Minibinder variants against the S subunit of methylaspartate mutase

This site on the S subunit of methylaspartate mutase presents several kinds of chemistry at once. Its helices carry glutamates and an arginine, a strand contributes a phenylalanine, and its loops mix aliphatic side chains with polar groups. A binder has to fit this surface while making up for the water that each buried polar group gives up.

Target sequence: MKVVTGVVGNDIHVVANRLIELSLNARGFEVFNLGVNTYLEEFFDAVVETGADILLISSLNGEAEGWSREIKLLKSKYKNLDNLVMMIGGNLVVGSADAETIIPKYKNYGFDLVFHQVDLNTGLDTLEEFLKERNK

Starting binder, a helical minibinder of 93 residues: SVSPAELARRLKELLAAVDEVGGDQDKIIQLLKKAGVYAGKARSEFTPEEIEAFDLAGEATRKLVVNFREDAETFVEQAKEILRKMIAIAESR

Here is the predicted structure of the unmutated complex.
């Protein structure tokens, strides 16, 4: 399966970006990594260009919501993305907000999988389980 | 997938586009990200050594982004050099 990944917005967490790529490769994914400081149009353009099955957005600076509000509208401008699995993970908010309020909010923005402060291996295990259930 | 010849053609289009964006560093970074995607689509066409060279170009792109593009002329020349190296690899096939 093909994955487009990157760090969204004015976020330059290069170590996390590299670790996500390496972990996805080790699990047998074909990875197209856009790196850091990546904007939503770049993600969707890359998904269309590669035919990716999964979009994995990383956000580590706590600014994810500002970018995520527009994602449903922007996605609707592209054709043939109905089967795209959309995943976001990292440190999605600053402060003490808890997962009970974050997860439903980001799912409403259009993400199938939402991981706030979840370790990478747990997030990727969940992704693989989700893909197995969906591909049945 | 993308053949080496098609990769070279797409990368040359991106290299020419660098001159057209007038030193806009954000747009140049977008061009380099497109180059990385095209190379990824062609990955199966290359030897492990050639793939490593593409990976080093990707690392150079990440370093360019992190340095905040403070020296515009150096930034543009470094971006062009990344693309030229990728083109040379694609054309060697």
């Amino acid at each position: 399966m093909k994955v487009v990944t990157g760090v969204v917005g004015n976020d330059i967490h290069v170590v996390a970006n590299r670790l996500i790529e390496l972990s996805l490769n080790a699990r047998g994914f074909e990875v197209f990594n856009l790196g850091v400081n990546t904007y939503l149009e770049e993600f969707f353009d890359a998904v269309v260009e590669t035919g990716a099955d999964i979009l994995l957005i990383s956000s580590l600076n706590g600014e994810a919501e500002g970018w995520s509000r527009e994602i449903k509208l922007l996605k609707s401008k592209y054709k043939n993305l109905d089967n795209l699995v959309m995943m976001i993970g990292g440190n999605l908010v600053v402060g003490s907000a808890d997962a009970e309020t974050i997860i439903p909010k980001y799912k409403n923005y259009g993400f199938d999988l939402v991981f706030h402060q979840v370790d990478l291996n747990t997030g990727l295990d969940t992704l693989e389980e989700f893909l197995k259930e969906r591909n049945k | 997938s993308v053949s080496p010849a098609e990769l070279a053609r797409r990368l040359k289009e991106l290299l020419a586009a660098v001159d057209e964006v007038g030193g806009d560093q954000d747009k140049i970074i977008q061009l380099l990200k497109k180059a990385g995607v095209y190379a990824g689509k062609a990955r199966s066409e290359f030897t492990p050594e050639e793939i490593e060279a593409f990976d080093l170009a990707g690392e150079a792109t990440r370093k360019l982004v992190v340095n905040f593009r403070e020296d515009a002329e150096t930034f543009v020349e470094q971006a062009k050099e990344i693309l030229r190296k990728m083109i040379a690899i694609a054309e060697s096939r």

All structures here are computed, and each mutation's effect on binding is judged from the modelled interface, with nothing measured by experiment. Each variant is made from, and compared with, the best design so far, called the baseline.

1. V65L lengthens a side chain in binder helix 3, where Val65 rests against target Val36. The modelled interaction gets much weaker, and the baseline stays. The variant has no reliable placement on the target, so its contacts cannot be read. Possibly the short, beta-branched valine fits against this target loop in a way that leucine cannot.

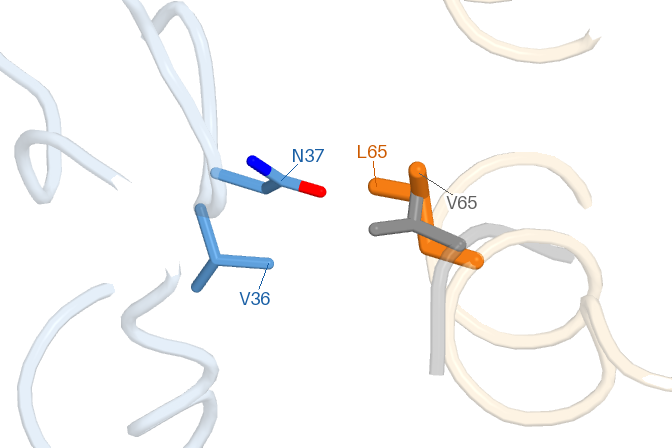
V65L overlaid on the baseline pose near target Val36 and Asn37, with the old side chain in gray, the new one in orange and target residues in blue. These views use one predicted model apiece and draw its polar contacts as dashes; only those that persist from model to model count as bonds in the text.

2. V37K puts a positive charge in binder helix 2, where Val37 lies against target Glu49. This variant comes out far behind in the prediction, and no dependable bound arrangement emerges. Although lysine could in principle pair with the glutamate, the position seems better served by a compact nonpolar group.

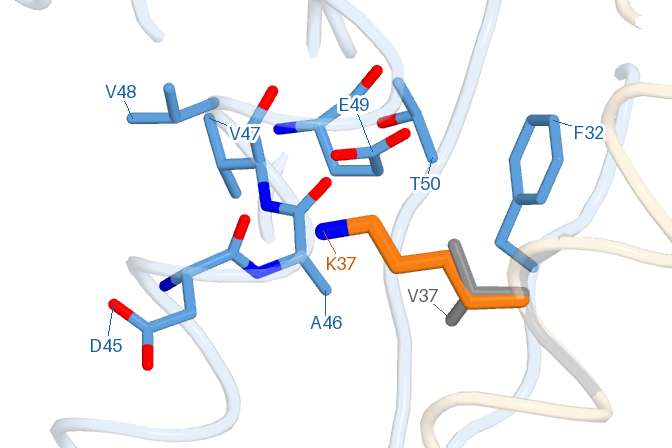
V37K overlaid on the baseline pose, with target Phe32 and the stretch from Asp45 to Thr50.

3. R69V replaces a binder loop arginine that has no lasting contact with the target. The modelled interaction gets weaker, and the binder's placement becomes uncertain. The contacts do not explain the loss; an effect on loop shape or overall charge is possible. Arg69 stays.

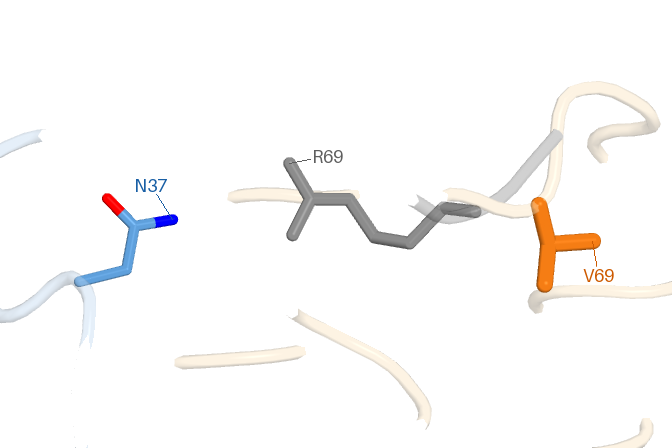
R69V in the binder loop, shown with target Asn37.

4. V2M changes a residue near the binder's N terminus, where Val2 makes no consistent target contact. The variant comes out ahead in the prediction, and V2M joins the baseline. Met2 just grazes target Glu49. Its longer reach may add a little packing, though so light a contact is only a partial explanation.

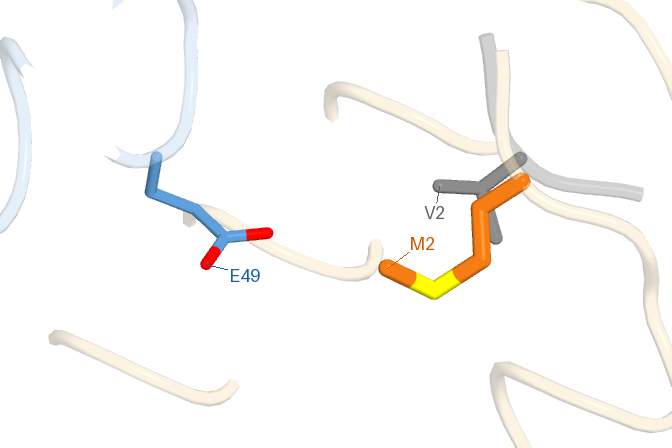
V2M near the binder's N terminus, shown with target Glu49.

5. G40V adds a branched side chain in binder helix 2, where Gly40 only brushes target Phe32. The modelled interaction becomes much weaker, with no trustworthy docking geometry, so glycine is retained. The likely reason is space: glycine lets the helix approach the target strand more closely than valine would.

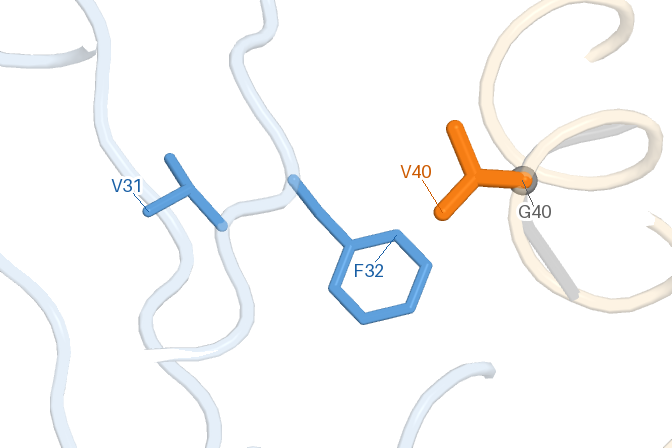
G40V overlaid on the baseline pose beside target Val31 and Phe32.

6. F68K exchanges an aromatic ring for a flexible amine in a binder loop, where Phe68 lightly touches target Asn37. The modelled interaction gets stronger, and the baseline becomes V2M+F68K. Lys68 donates a hydrogen bond to Asn37, which the phenyl ring cannot do. A polar partner for this target residue plausibly accounts for the gain.

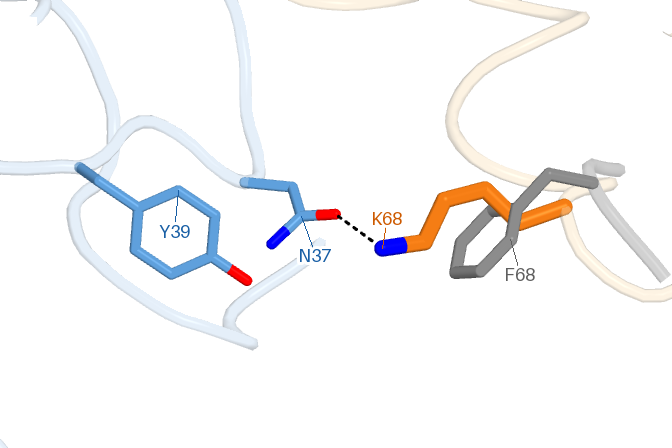
F68K shown with target Asn37 and Tyr39.

7. R10H alters binder helix 1, where Arg10 forms a salt bridge with target Glu49. In the prediction it falls behind the baseline. His10 keeps no regular contact with the target. Histidine is shorter than arginine and mostly uncharged at neutral pH, so it probably lacks both the reach and the charge for this pairing.

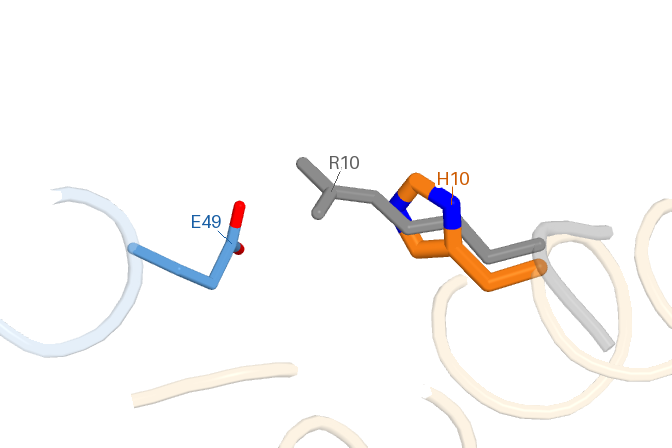
R10H in binder helix 1, shown with target Glu49.

8. G40V is now applied to the V2M+F68K baseline, in which binder Gly40 still skims target Phe32. Again the modelled interaction gets much weaker. This time the contacts can be read: Val40 presses on Phe32, while binder Val37 loses its packing against target Glu49. The added bulk appears to shift helix 2, making one contact at the expense of the surrounding fit.

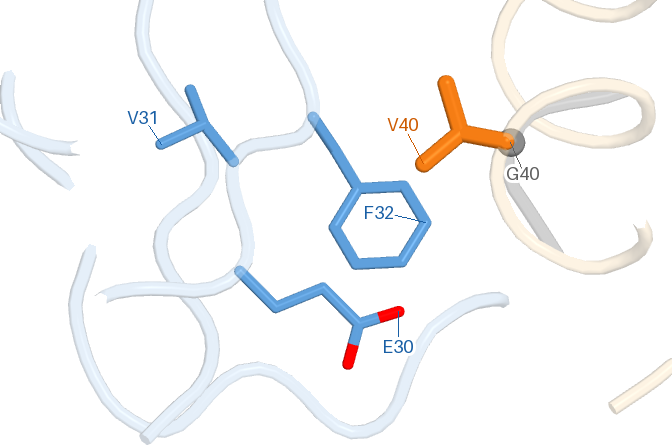
G40V shown with target Glu30, Val31 and Phe32.

9. V65E introduces an acid at binder Val65, which in this baseline makes glancing contact with target Val36 and Asn37. The prediction puts the variant far behind. Glu65 packs against Val36, but the hydrogen bond from binder Lys68 to target Asn37 disappears. A carboxylate is probably costly to bury beside a nonpolar side chain, and it may also draw Lys68 away from its partner.

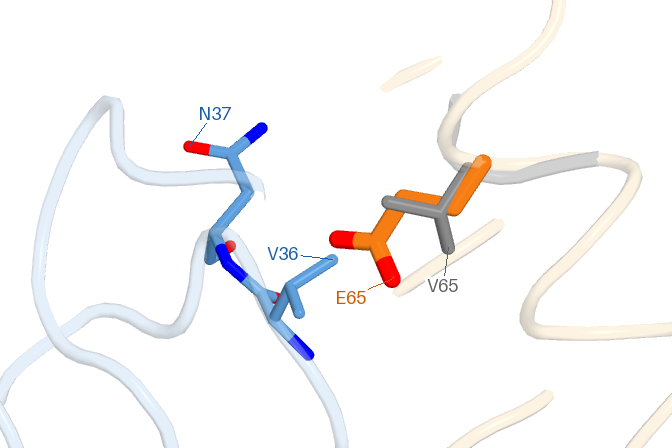
V65E shown with target Val36 and Asn37.

10. K33F places an aromatic ring in binder helix 2. Lys33 lies along target Leu34 and hydrogen-bonds to Thr38 and to the backbone of Leu34, Val36 and Asn37. The modelled interaction is much weaker with phenylalanine, and the complex has no well-defined arrangement. The ring offers packing surface but no hydrogen-bond donor, which suggests that nonpolar contact cannot replace this polar network.

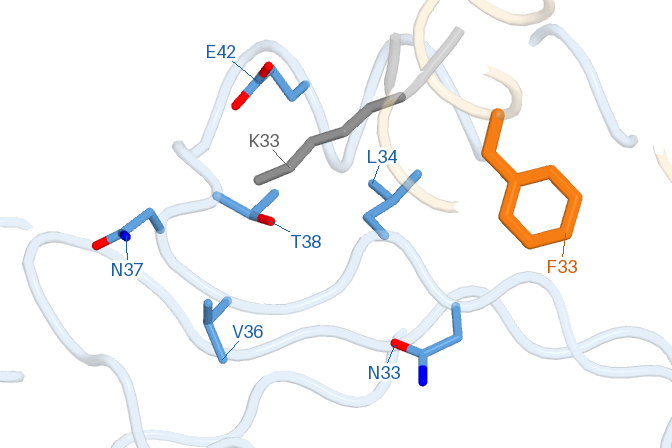
K33F shown with target Asn33, Leu34, Val36, Asn37, Thr38 and Glu42.

11. K33S substitutes a small hydroxyl side chain for the same binder lysine, with its hydrogen bonds to the target loop between Leu34 and Thr38. It too comes out far behind in the prediction and cannot be placed with confidence. Polarity alone seems insufficient: serine can donate a hydrogen bond, but it is uncharged and probably too short to reach the loop.

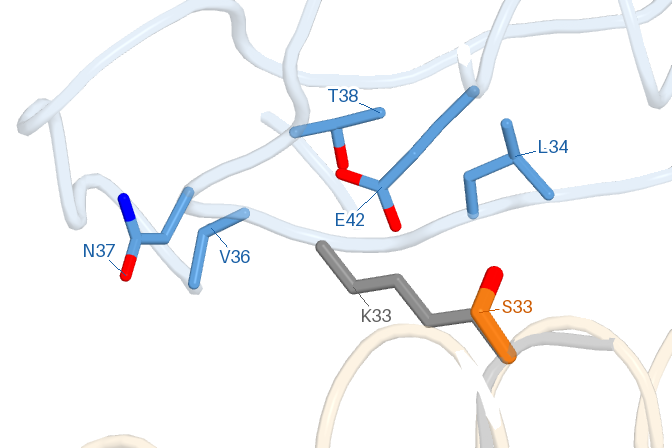
K33S overlaid on the baseline pose, with target Leu34, Val36, Asn37, Thr38 and Glu42.

12. V66S makes a position in binder helix 3 smaller and more polar; Val66 sits just within reach of target Val14 and Val36. The modelled interaction weakens, and valine stays. Ser66 still grazes Val14 but no longer meets Val36. Even light nonpolar contact spanning the two target valines seems to be useful.

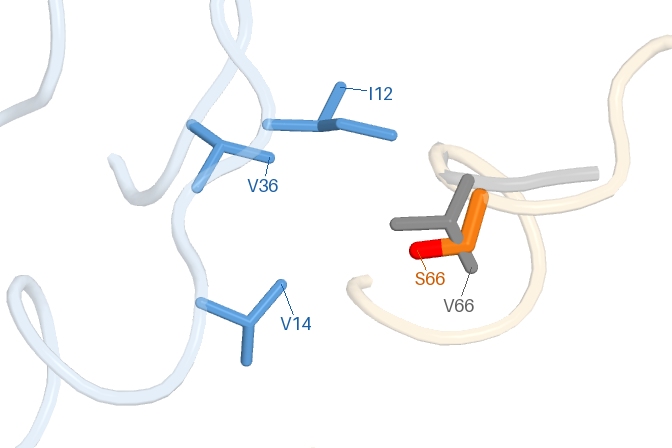
V66S shown with target Ile12, Val14 and Val36.

13. V65Y brings a large aromatic side chain to binder position 65, where valine brushes target Val36 and Asn37. The variant comes out behind in the prediction, although Tyr65 does pack against Val36. Leucine, glutamate and tyrosine all lose here, pointing to a preference for valine's compact shape. Size cannot be the whole reason, since tyrosine is the largest and gives up the least against its baseline.

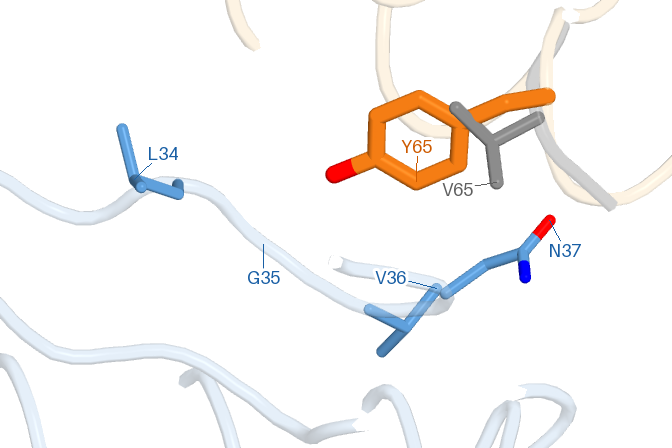
V65Y shown with target Leu34, Gly35, Val36 and Asn37.

14. D71H removes a negative charge from a binder loop, where Asp71 has no persistent target partner. The modelled interaction is essentially unchanged, and the mutation is not carried forward. His71 finds no partner either, as fits a position outside the interface.

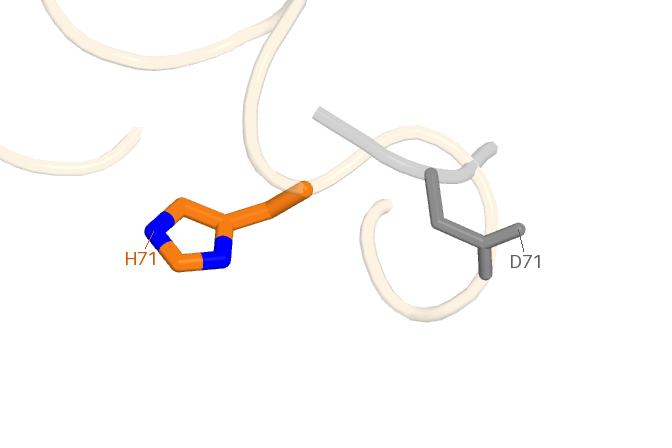
D71H in the binder loop, with no target residue near enough to be drawn.

15. K41Y swaps an amine for a phenol in binder helix 2. Lys41 packs against target Phe32 and Glu49, forms a salt bridge with Glu49 and hydrogen-bonds to that residue's backbone. The modelled interaction gets much weaker, leaving no credible bound geometry. Lysine probably suits this spot because its methylene chain supplies packing while its charged tip serves the glutamate, a combination tyrosine cannot offer.

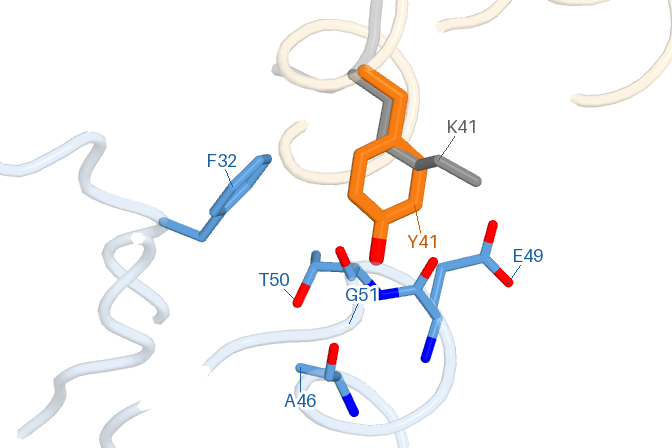
K41Y overlaid on the baseline pose, with target Phe32, Ala46, Glu49, Thr50 and Gly51.

16. Q30Y enlarges a residue in binder helix 2, where Gln30 leans on target Glu42. Variant and baseline come out about level in the prediction, so Gln30 remains. Tyr30 keeps the Glu42 contact and hydrogen-bonds to target Asp45, while binder Lys33 gains a salt bridge with Glu42. The cost of removing water from these charged groups may cancel what the new bonds provide.

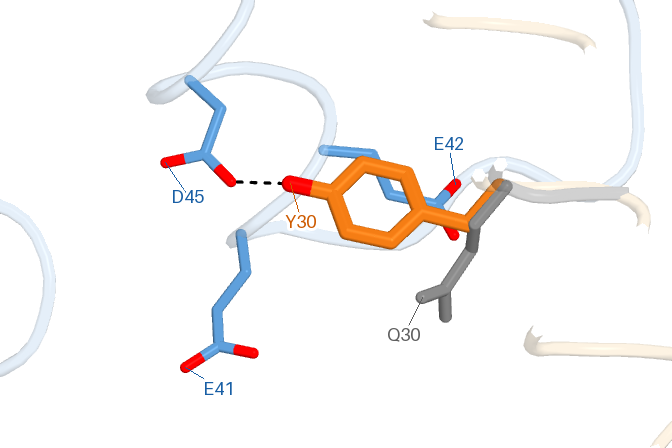
Q30Y shown with target Glu41, Glu42 and Asp45.

17. K33G removes the side chain of binder Lys33, which contacts target Leu34, Val36, Asn37 and Thr38. The result is a much weaker modelled interaction and no settled position on the target. Glycine may loosen helix 2, but the similar outcomes with phenylalanine and serine suggest a shared cause, the loss of the lysine's hydrogen bonds to the loop.

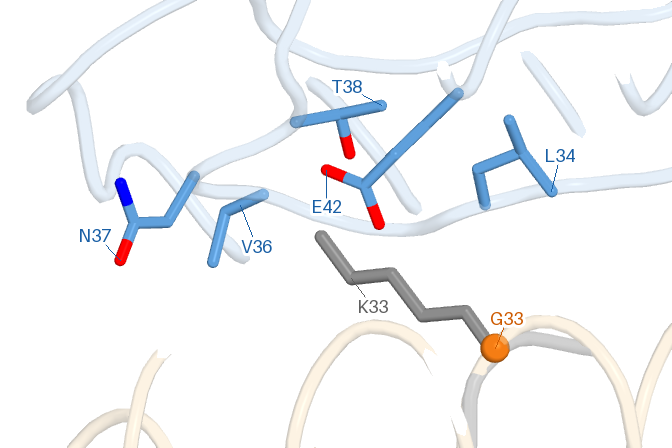
K33G overlaid on the baseline pose, with target Leu34, Val36, Asn37, Thr38 and Glu42.

18. R62E reverses a charge in binder helix 3, where Arg62 lies against the likewise positive target Arg18. The modelled interaction gets stronger, and R62E enters the baseline. Glu62 forms a salt bridge with Arg18 and rests against target Val14. The gain most likely comes from turning a repulsion into an attraction.

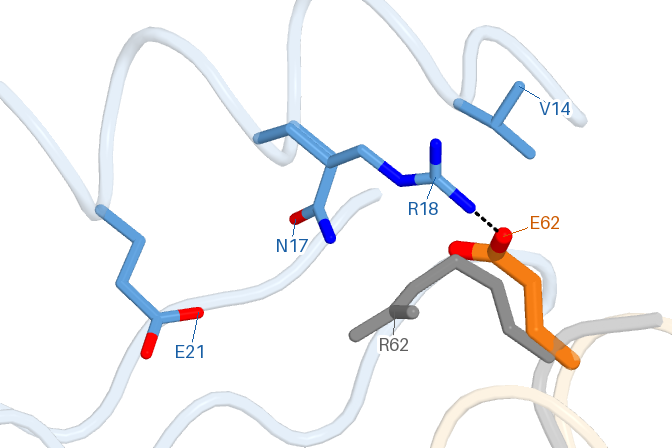
R62E shown with target Val14, Asn17, Arg18 and Glu21.

The best design of the series is V2M+F68K+R62E. It comes out far ahead of the starting binder in the prediction, and its interface is modelled with confidence.

Final binder sequence: SMSPAELARRLKELLAAVDEVGGDQDKIIQLLKKAGVYAGKARSEFTPEEIEAFDLAGEATEKLVVNKREDAETFVEQAKEILRKMIAIAESR

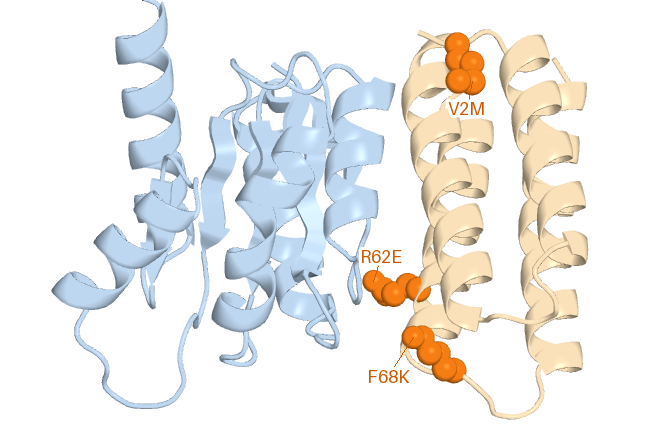
The whole final complex, with the target in pale blue, the binder in pale orange and the side chains changed by V2M+F68K+R62E as orange spheres.

Against this target, the predictions favor an interface built on two lysines in binder helix 2. Lys33 reaches the backbone of target Leu34, Val36 and Asn37 and also bonds to Thr38, while Lys41 spans target Phe32 and Glu49. Between the two lysines, binder position 37 does better with a compact valine than with a charged lysine, and position 40 appears to need the clearance that glycine leaves. Binder Arg10 supplies a long positive side chain for target Glu49. Binder Tyr38 also rests on that glutamate, though no variant tests it.

Along binder helix 3 and the following loop, the predictions favor an acid at position 62 facing target Arg18, valines at 65 and 66 beside the target's valines, and a hydrogen-bond donor at 68 for target Asn37. Binder Met2 and Arg69 are also preferred, for reasons the contacts leave unclear, while positions 30 and 71 each tolerate the one substitution tried. The changes to avoid are replacing either of the two anchoring lysines, adding bulk at binder positions 40 or 65, and setting a positive charge against target Arg18.